# Mutations in a minibinder against an RRF2 family protein

The target was an RRF2 family protein: MQIPSRFTIATHMLIIIALEGKESKVTSDFLAASVGVNPVIIRKILSQLKKAELISVARGTGGTEIVKDLKDISLLDVYQAVECLGKTGQLFSFHDNPNPNCPVGAHIHDVLDQKLERIQLTMEAELGQTSLEKVVADAESQMKD

The starting binder was: SPFYDDLRRNANNKFLRFLLGLPSEELFLPVMRTIAHQLRNPRNRRRFQARIERLFGEREYREFMEVLRAFARLEQ

In silico complex, binder last:
């Protein structure tokens, strides 16, 4: 079984913390129940969000809150906090050993590397333009419908 | 913008030319802003540096960083 995208799980969790944290303590068990994933995954993502300084977890209580203004958190900040990227932060993994005895294999990095970097930079810019404030507002709008 | 126009006419840096080759000027500025934001985090800076140096070279990265710092000051 493939692990689900941590980005969408983390975003779901942050929406809950932003909305439900106004009225009650948001625990890891509550998050796991709403998101529908193994609590181990929830705790791993909470650790990543804390290390990225997006949330705090109260010592001894397990309560979670967002520690920045929602308008100052972008979807890129969330993505960078929780996604497992390659060693140098690359979005696409590249196969290890293209055959150097084939003209295509010998040149495949020269053909693809800059195209993949363009895709990554463009994707990162798009994520950076969307705030968590907008995401939470959209979630509230959908809940009213 | 004058900043974009100056770079387009005068930049010979390979990574800057790559960024200037984005489909439109409207993509160049958001990409530069995003990079400036990301590099405030030291882990992101090390990853970005390694990636750009691998693709374009160490000199290209250093020259880009000078341009990025100037860009960030103009955005203030």
């Amino acid at each position: 079984m493939q692990i689900p995208s941590r980005f969408t799980i983390a975003t779901h969790m942050l929406i809950i913390i932003a909305l439900e944290g106004k009225e009650s303590k948001v625990t890891s068990d509550f998050l796991a129940a709403s998101v529908g994933v193994n609590p181990v995954i929830i705790r791993k993502i909470l650790s990543q969000l804390k290390k990225a300084e997006l949330i705090s977890v109260a010592r001894g209580t397990g309560g979670t809150e967002i520690v920045k203004d929602l308008k100052d958190i972008s979807l890129l900040d969330v993505y960078q906090a929780v996604e497992c990227l390659g060693k140098t932060g690359q979005l696409f993994s590249f196969h290890d050993n293209p055959n150097p005895n084939c003209p295509v294999g010998a040149h495949i990095h020269d053909v693809l590397d800059q195209k993949l970097e363009r895709i990554q930079l463009t994707m990162e810019a798009e994520l950076g333009q969307t705030s968590l404030e907008k995401v939470v507002a959209d979630a509230e709008s959908q809940m009213k419908d | 913008s004058p900043f974009y126009d100056d770079l387009r006419r005068n930049a010979n840096n390979k990574f800057l030319r790559f960024l200037l080759g984005l489909p439109s000027e409207e993509l160049f500025l958001p990409v530069m802003r995003t990079i400036a934001h990301q590099l405030r985090n030291p882990r992101n800076r090390r990853r970005f540096q390694a990636r750009i140096e691998r693709l374009f070279g160490e000199r290209e990265y250093r020259e880009f960083m000078e341009v990025l710092r100037a860009f960030a000051r103009l955005e203030q």

All structures and binding outcomes were computed from modelled interfaces rather than measured.

## R54K and L55P

The first candidate altered binder helix 4, where R54 grazed target H109 and L55 lay against target D113 and E117. Our model suggested that the pair hindered recognition, so the starting design remained the parent, the best design so far. No reliable pose emerged; proline, lacking a backbone amide hydrogen, may have disrupted the helix.

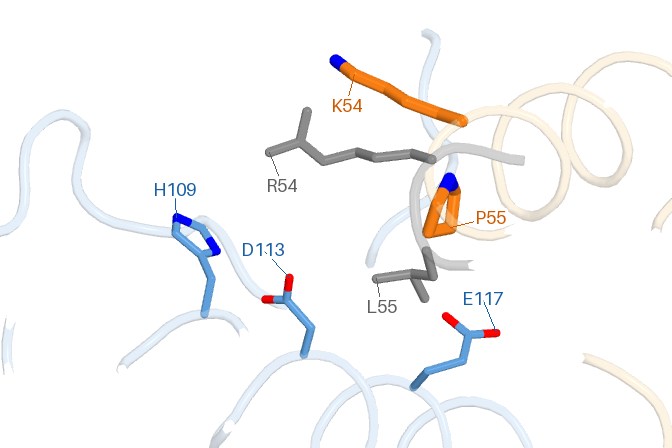
L55P and R54K beside target H109, D113 and E117, with old side chains gray, new ones orange and target residues blue. Each close-up shows one of several predicted models, with close polar atoms joined by dashes; some don't hold up in repeat predictions, and the text doesn't count them.

## F18H, L19F and R51K

In binder helix 2, F18 contacted target Q114, E117 and R118, while L19 brushed target L121. Binder R51, in helix 4, hydrogen-bonded to the target's T88 backbone, touched its Q90 and formed a salt bridge with its E117. The predicted effect was strongly unfavorable. The candidate could not be placed confidently, and no single mutation could be blamed.

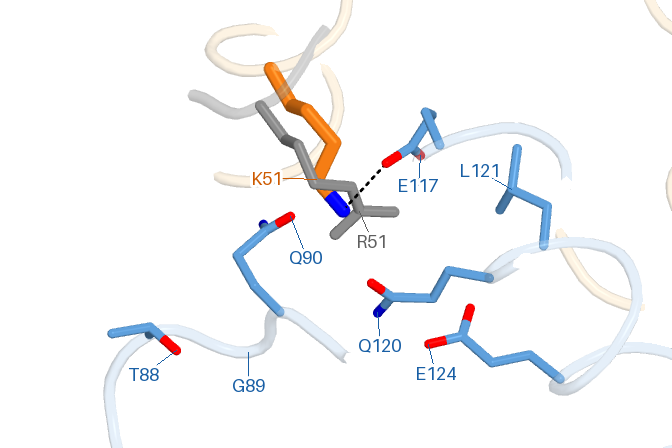
R51K near target T88, Q90 and E117.

## F15Q, F18R and T34W

Besides F18, this candidate replaced binder F15 (helix 2), which rested on target L121, and T34 (helix 3), which met target E124 and A125. The variant lost much of its predicted affinity and had no dependable pose. Lost aromatic packing or added bulk at position 34 could have contributed.

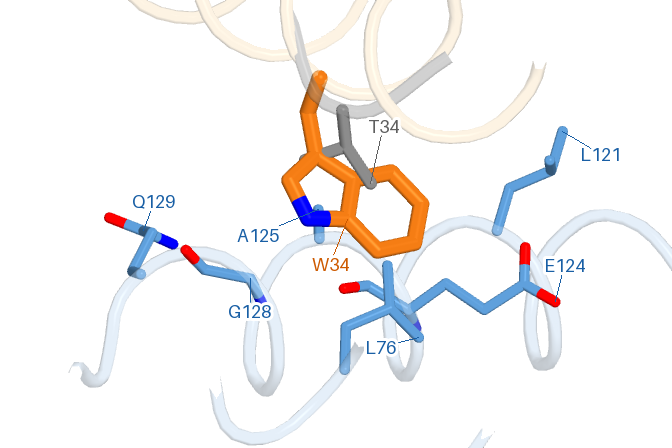
T34W laid onto the parent's pose, near target L121, E124 and A125.

## T34Y

Here binder T34, against target E124 and A125, changed alone. Our model suggested that tyrosine severely hindered recognition. Its placement was uncertain, but a large ring probably did not fit where threonine approached the target helix, an explanation that would also cover tryptophan.

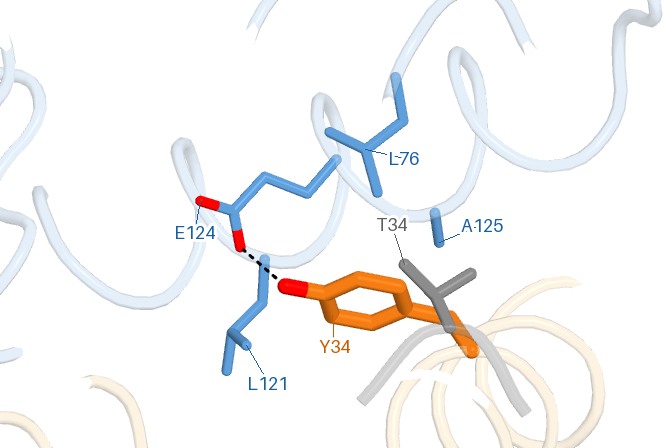
T34Y beside target L76, L121, E124 and A125.

## F18R

Arginine replaced the binder ring lying across target Q114, E117 and R118. The computed effect was unfavorable. No trustworthy pose resulted, though the site may prefer a nonpolar group along these side chains to a positive charge beside target R118.

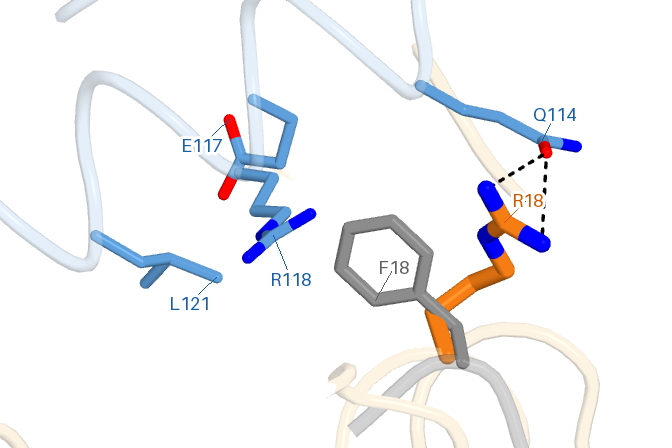
F18R with target Q114, E117, R118 and L121.

## F18M, L22S and V31I

Binder F18 changed together with loop residue L22, which touched target R118, and helix 3 residue V31, which skimmed target L121 and A125. The variant roughly kept its predicted affinity and was not adopted.

Binder M18 preserved the ring's contacts and added a backbone hydrogen bond to target R118, which S22 scarcely reached, while binder I31 settled against target L121. Gains and losses may have cancelled.

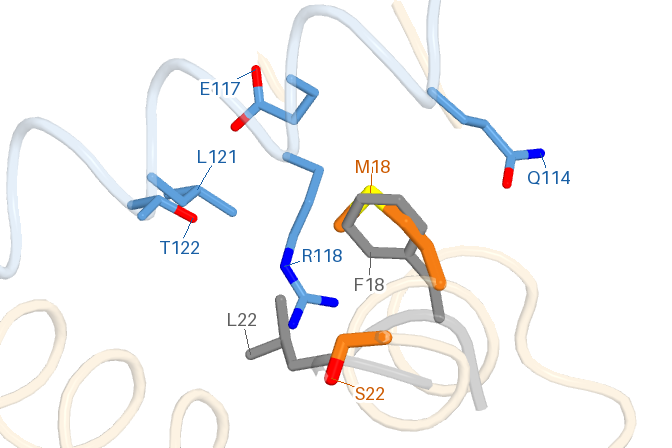
F18M and L22S near target Q114, E117 and R118.

## K14M and Q38M

Binder K14 (helix 2) had no stable target contact, whereas Q38 (helix 3) lay against target L76. Our model suggested that the pair enhanced recognition, and this candidate became the parent.

Binder M14 still lacked a steady partner, but M38 and N44 now met target Q80. Binder R51 exchanged its bond to target T88 for contact with Q120 and a salt bridge with E124. This rearrangement may explain the gain, although neither mutation was isolated.

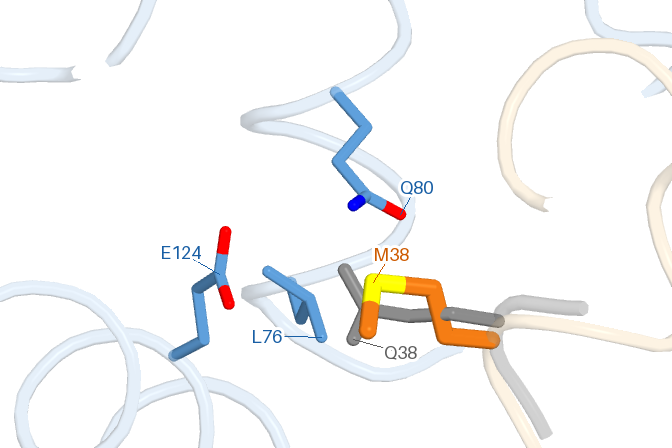
Q38M among target L76, Q80 and E124.

## L55R

Binder L55 rested on the target's acidic D113 and E117. Arginine there was predicted to be unfavorable. It formed a salt bridge with target E117, bonded to the D113 backbone and reached Q90, but binder F15 lost target L121. That nonpolar contact may have outweighed the polar gains in this parent.

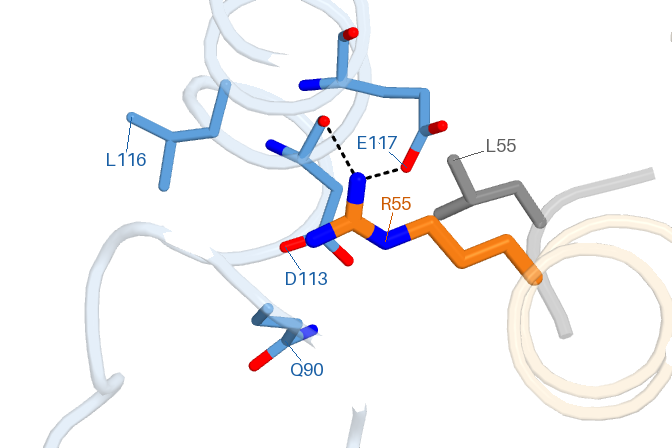
L55R beside target Q90, D113 and E117.

## L19A and R47K

Binder L19 only grazed target L121, as binder R47 (helix 4) did target Q80. The variant suffered a large loss of predicted affinity. Binder A19 had no steady contact, K47 brushed target G86 and T88, and binder T34 lost target E124. These modest changes did not explain so large an effect.

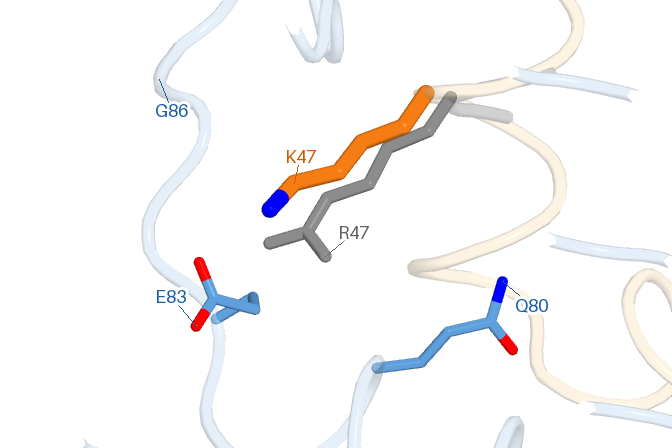
R47K near target Q80, E83 and G86.

## V31Y, R51I and F56L

Binder V31 lightly touched target L121 and A125; in binder helix 4, R51 paired with target E117 and E124, and F56 met target Q114. Our model suggested that the mutations greatly hindered recognition. No credible pose remained. Removing the arginine's salt bridges was a plausible cause, though not separable from the other changes.

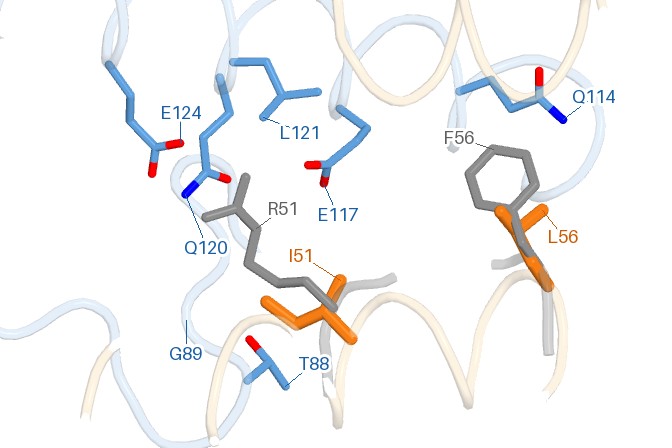
R51I and F56L laid onto the parent's pose, near target Q114, E117 and E124.

## N44D and F56A

From binder helix 4, N44 hydrogen-bonded to target Q80 and F56 leaned on target Q114. The modelled effect was unfavorable. Binder D44 still touched target Q80 but without the hydrogen bond, and A56 made no lasting contact. Either loss could have mattered.

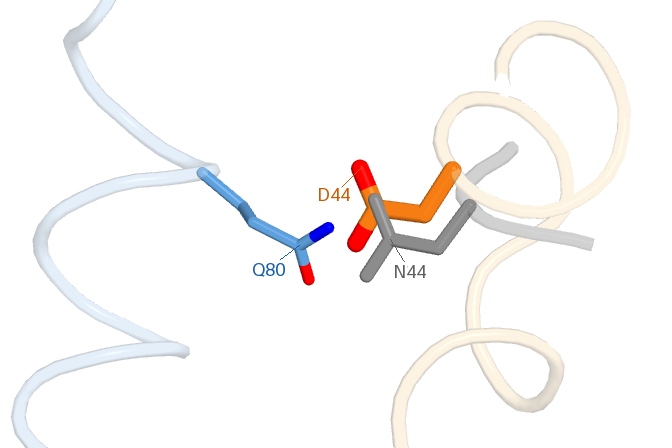
N44D next to target Q80.

## P30R

Binder P30, in helix 3, made only glancing contact with target A125 and Q129. The P30R variant gained predicted affinity and became the parent. The arginine formed a salt bridge with target E126 and lay along Q129, so its length and charge probably recruited an acidic group that proline could not reach.

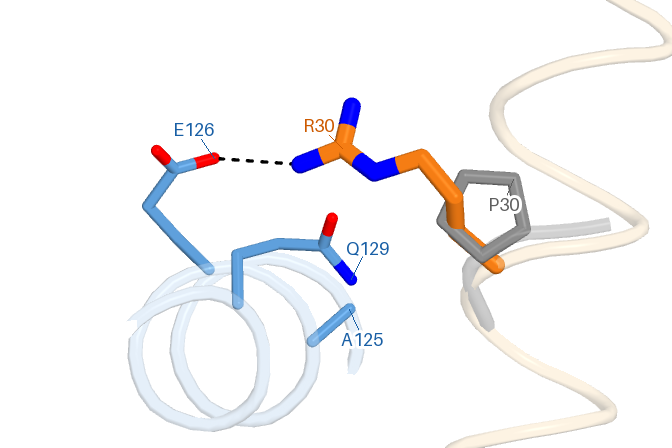
P30R with target A125, E126 and Q129.

## F18M, L39A and L55R

Binder F18 covered target Q114, E117 and R118, binder L39 (helix 3) had no steady target partner, and binder L55 met target D113 and E117. Our model suggested that the combination enhanced recognition, and all three mutations were carried forward.

Binder M18 kept the ring's contacts, while R55 formed salt bridges with target D113 and E117 and hydrogen-bonded to Q90. Unlike with L55R alone, binder F15 retained target L121. The arginine's value thus seemed to depend on the surrounding sequence, and no single mutation could be credited.

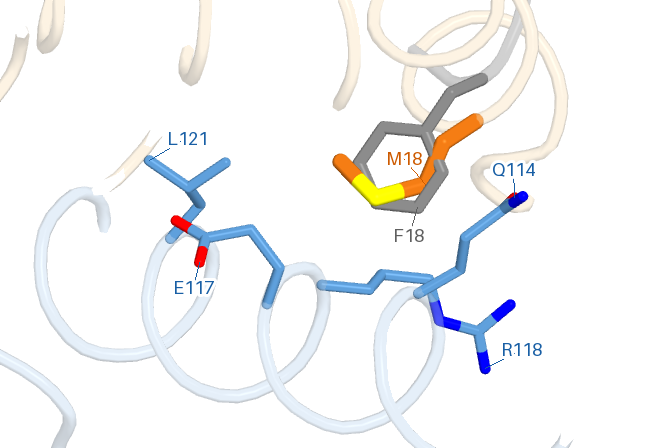
F18M against target Q114, E117, R118 and L121.

## M38F

In this parent, binder M38 spanned target L76 and Q80. Phenylalanine was computed to be unfavorable. It kept target Q80 but not L76, and binder T34 lost target E124. A rigid ring probably fitted this site less well than flexible methionine.

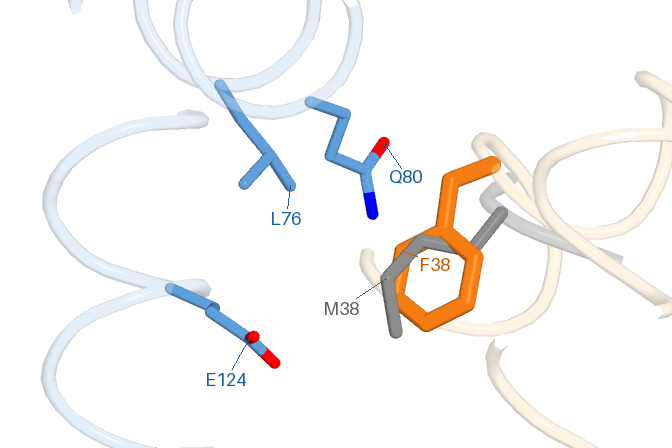
M38F beside target L76, Q80 and E124.

## R30E and V31E

Binder R30 paired with target E126 and touched A125 and Q129, while binder V31 skimmed target L121 and A125. The variant's predicted affinity fell steeply, and its pose was unresolved. The new carboxylates were probably repelled by the target's acidic surface around E124 and E126.

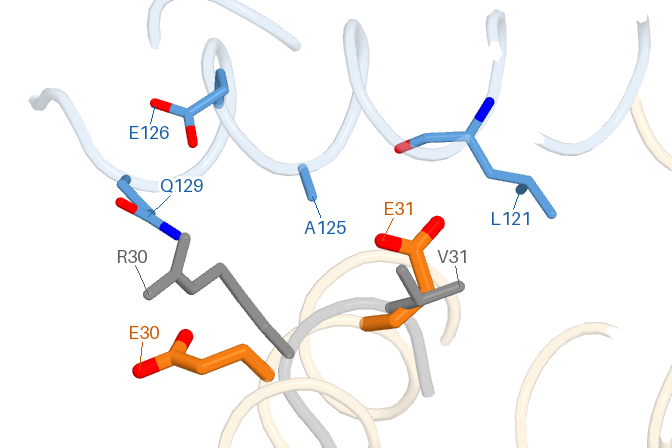
R30E and V31E near target L121, A125, E126 and Q129.

## M14L and L22E

Binder M14 brushed target Q114, and binder L22 lay against target R118. Our model suggested that the pair hindered recognition. Binder L14 had no steady contact, while E22 formed a salt bridge with target R118. A charge pair from a loop may not have repaid the lost leucine packing, although M14L could also have contributed.

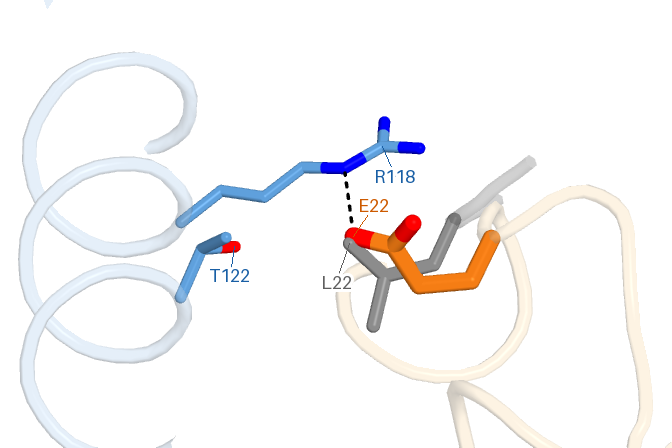
L22E with target R118 and T122.

## G21Q and M38Y

Binder G21, ending helix 2, just reached target R118, and binder M38 contacted target L76 and Q80. The predicted effect was highly unfavorable. Binder Q21 hydrogen-bonded to target R118, but Y38 lost target L76 and binder T34 again lost target E124. This resembled M38F, suggesting another poorly fitting ring, perhaps compounded by replacing glycine.

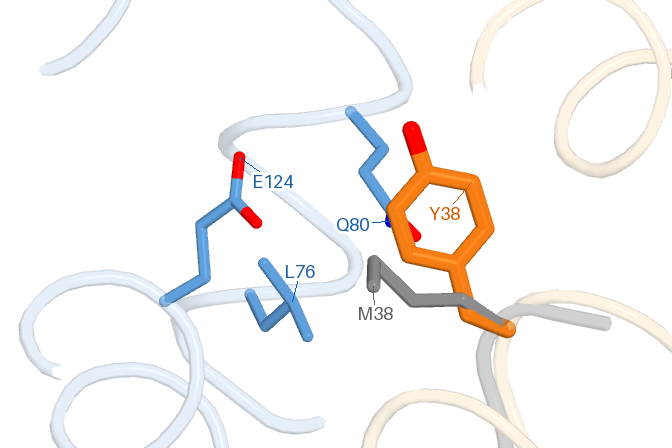
M38Y among target L76, Q80 and E124.

## G21N and R51L

Binder G21 grazed target R118, while binder R51 touched target G89 and Q120 and bridged E117 and E124. The variant lost a great deal of predicted affinity and could not be positioned reliably. Leucine could not supply those salt bridges, a likely cause, although G21N may have shared responsibility.

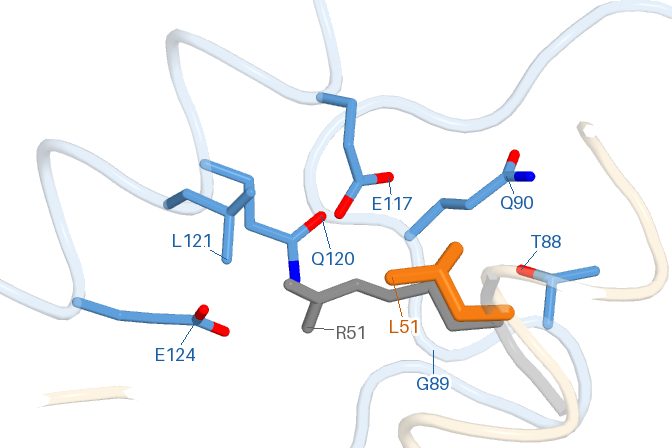
R51L laid onto the parent's pose, near target G89, E117, Q120 and E124.

## The resulting design

The best design carried K14M, F18M, P30R, Q38M, L39A and L55R. It had a confidently modelled interface and was predicted to bind far better than the start.

Its sequence was: SPFYDDLRRNANNMFLRMLLGLPSEELFLRVMRTIAHMARNPRNRRRFQARIERRFGEREYREFMEVLRAFARLEQ

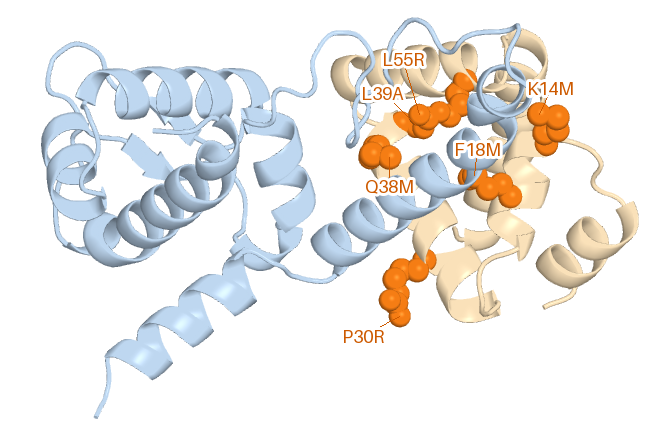
The whole final complex, with the target pale blue, the binder pale orange and side chains differing from the start as orange spheres.

The predictions favored binder arginines facing the target's acidic residues: position 30 against E126, position 51 against E117 and E124, and position 55 against D113 and E117. Only R30 improved the design in isolation, and R55 was favored only in combination. Every candidate replacing R51, even with lysine, fared far worse, though each carried other mutations.

Around these charges, the favored binder had nonpolar side chains: F15 on target L121, methionine or phenylalanine at 18 and leucine at 22 along target R118, flexible M38 on target L76 and Q80, and F56 on target Q114 and E117. It also kept a compact T34, with H37 and N44 hydrogen-bonding to target D77 and Q80, respectively.

The predictions disfavored aromatic rings at binder positions 34 and 38 and arginine at 18. Combined mutations also argued, less directly, against acidic residues at 22, 30, 31 and 44, proline in helix 4, and replacing G21.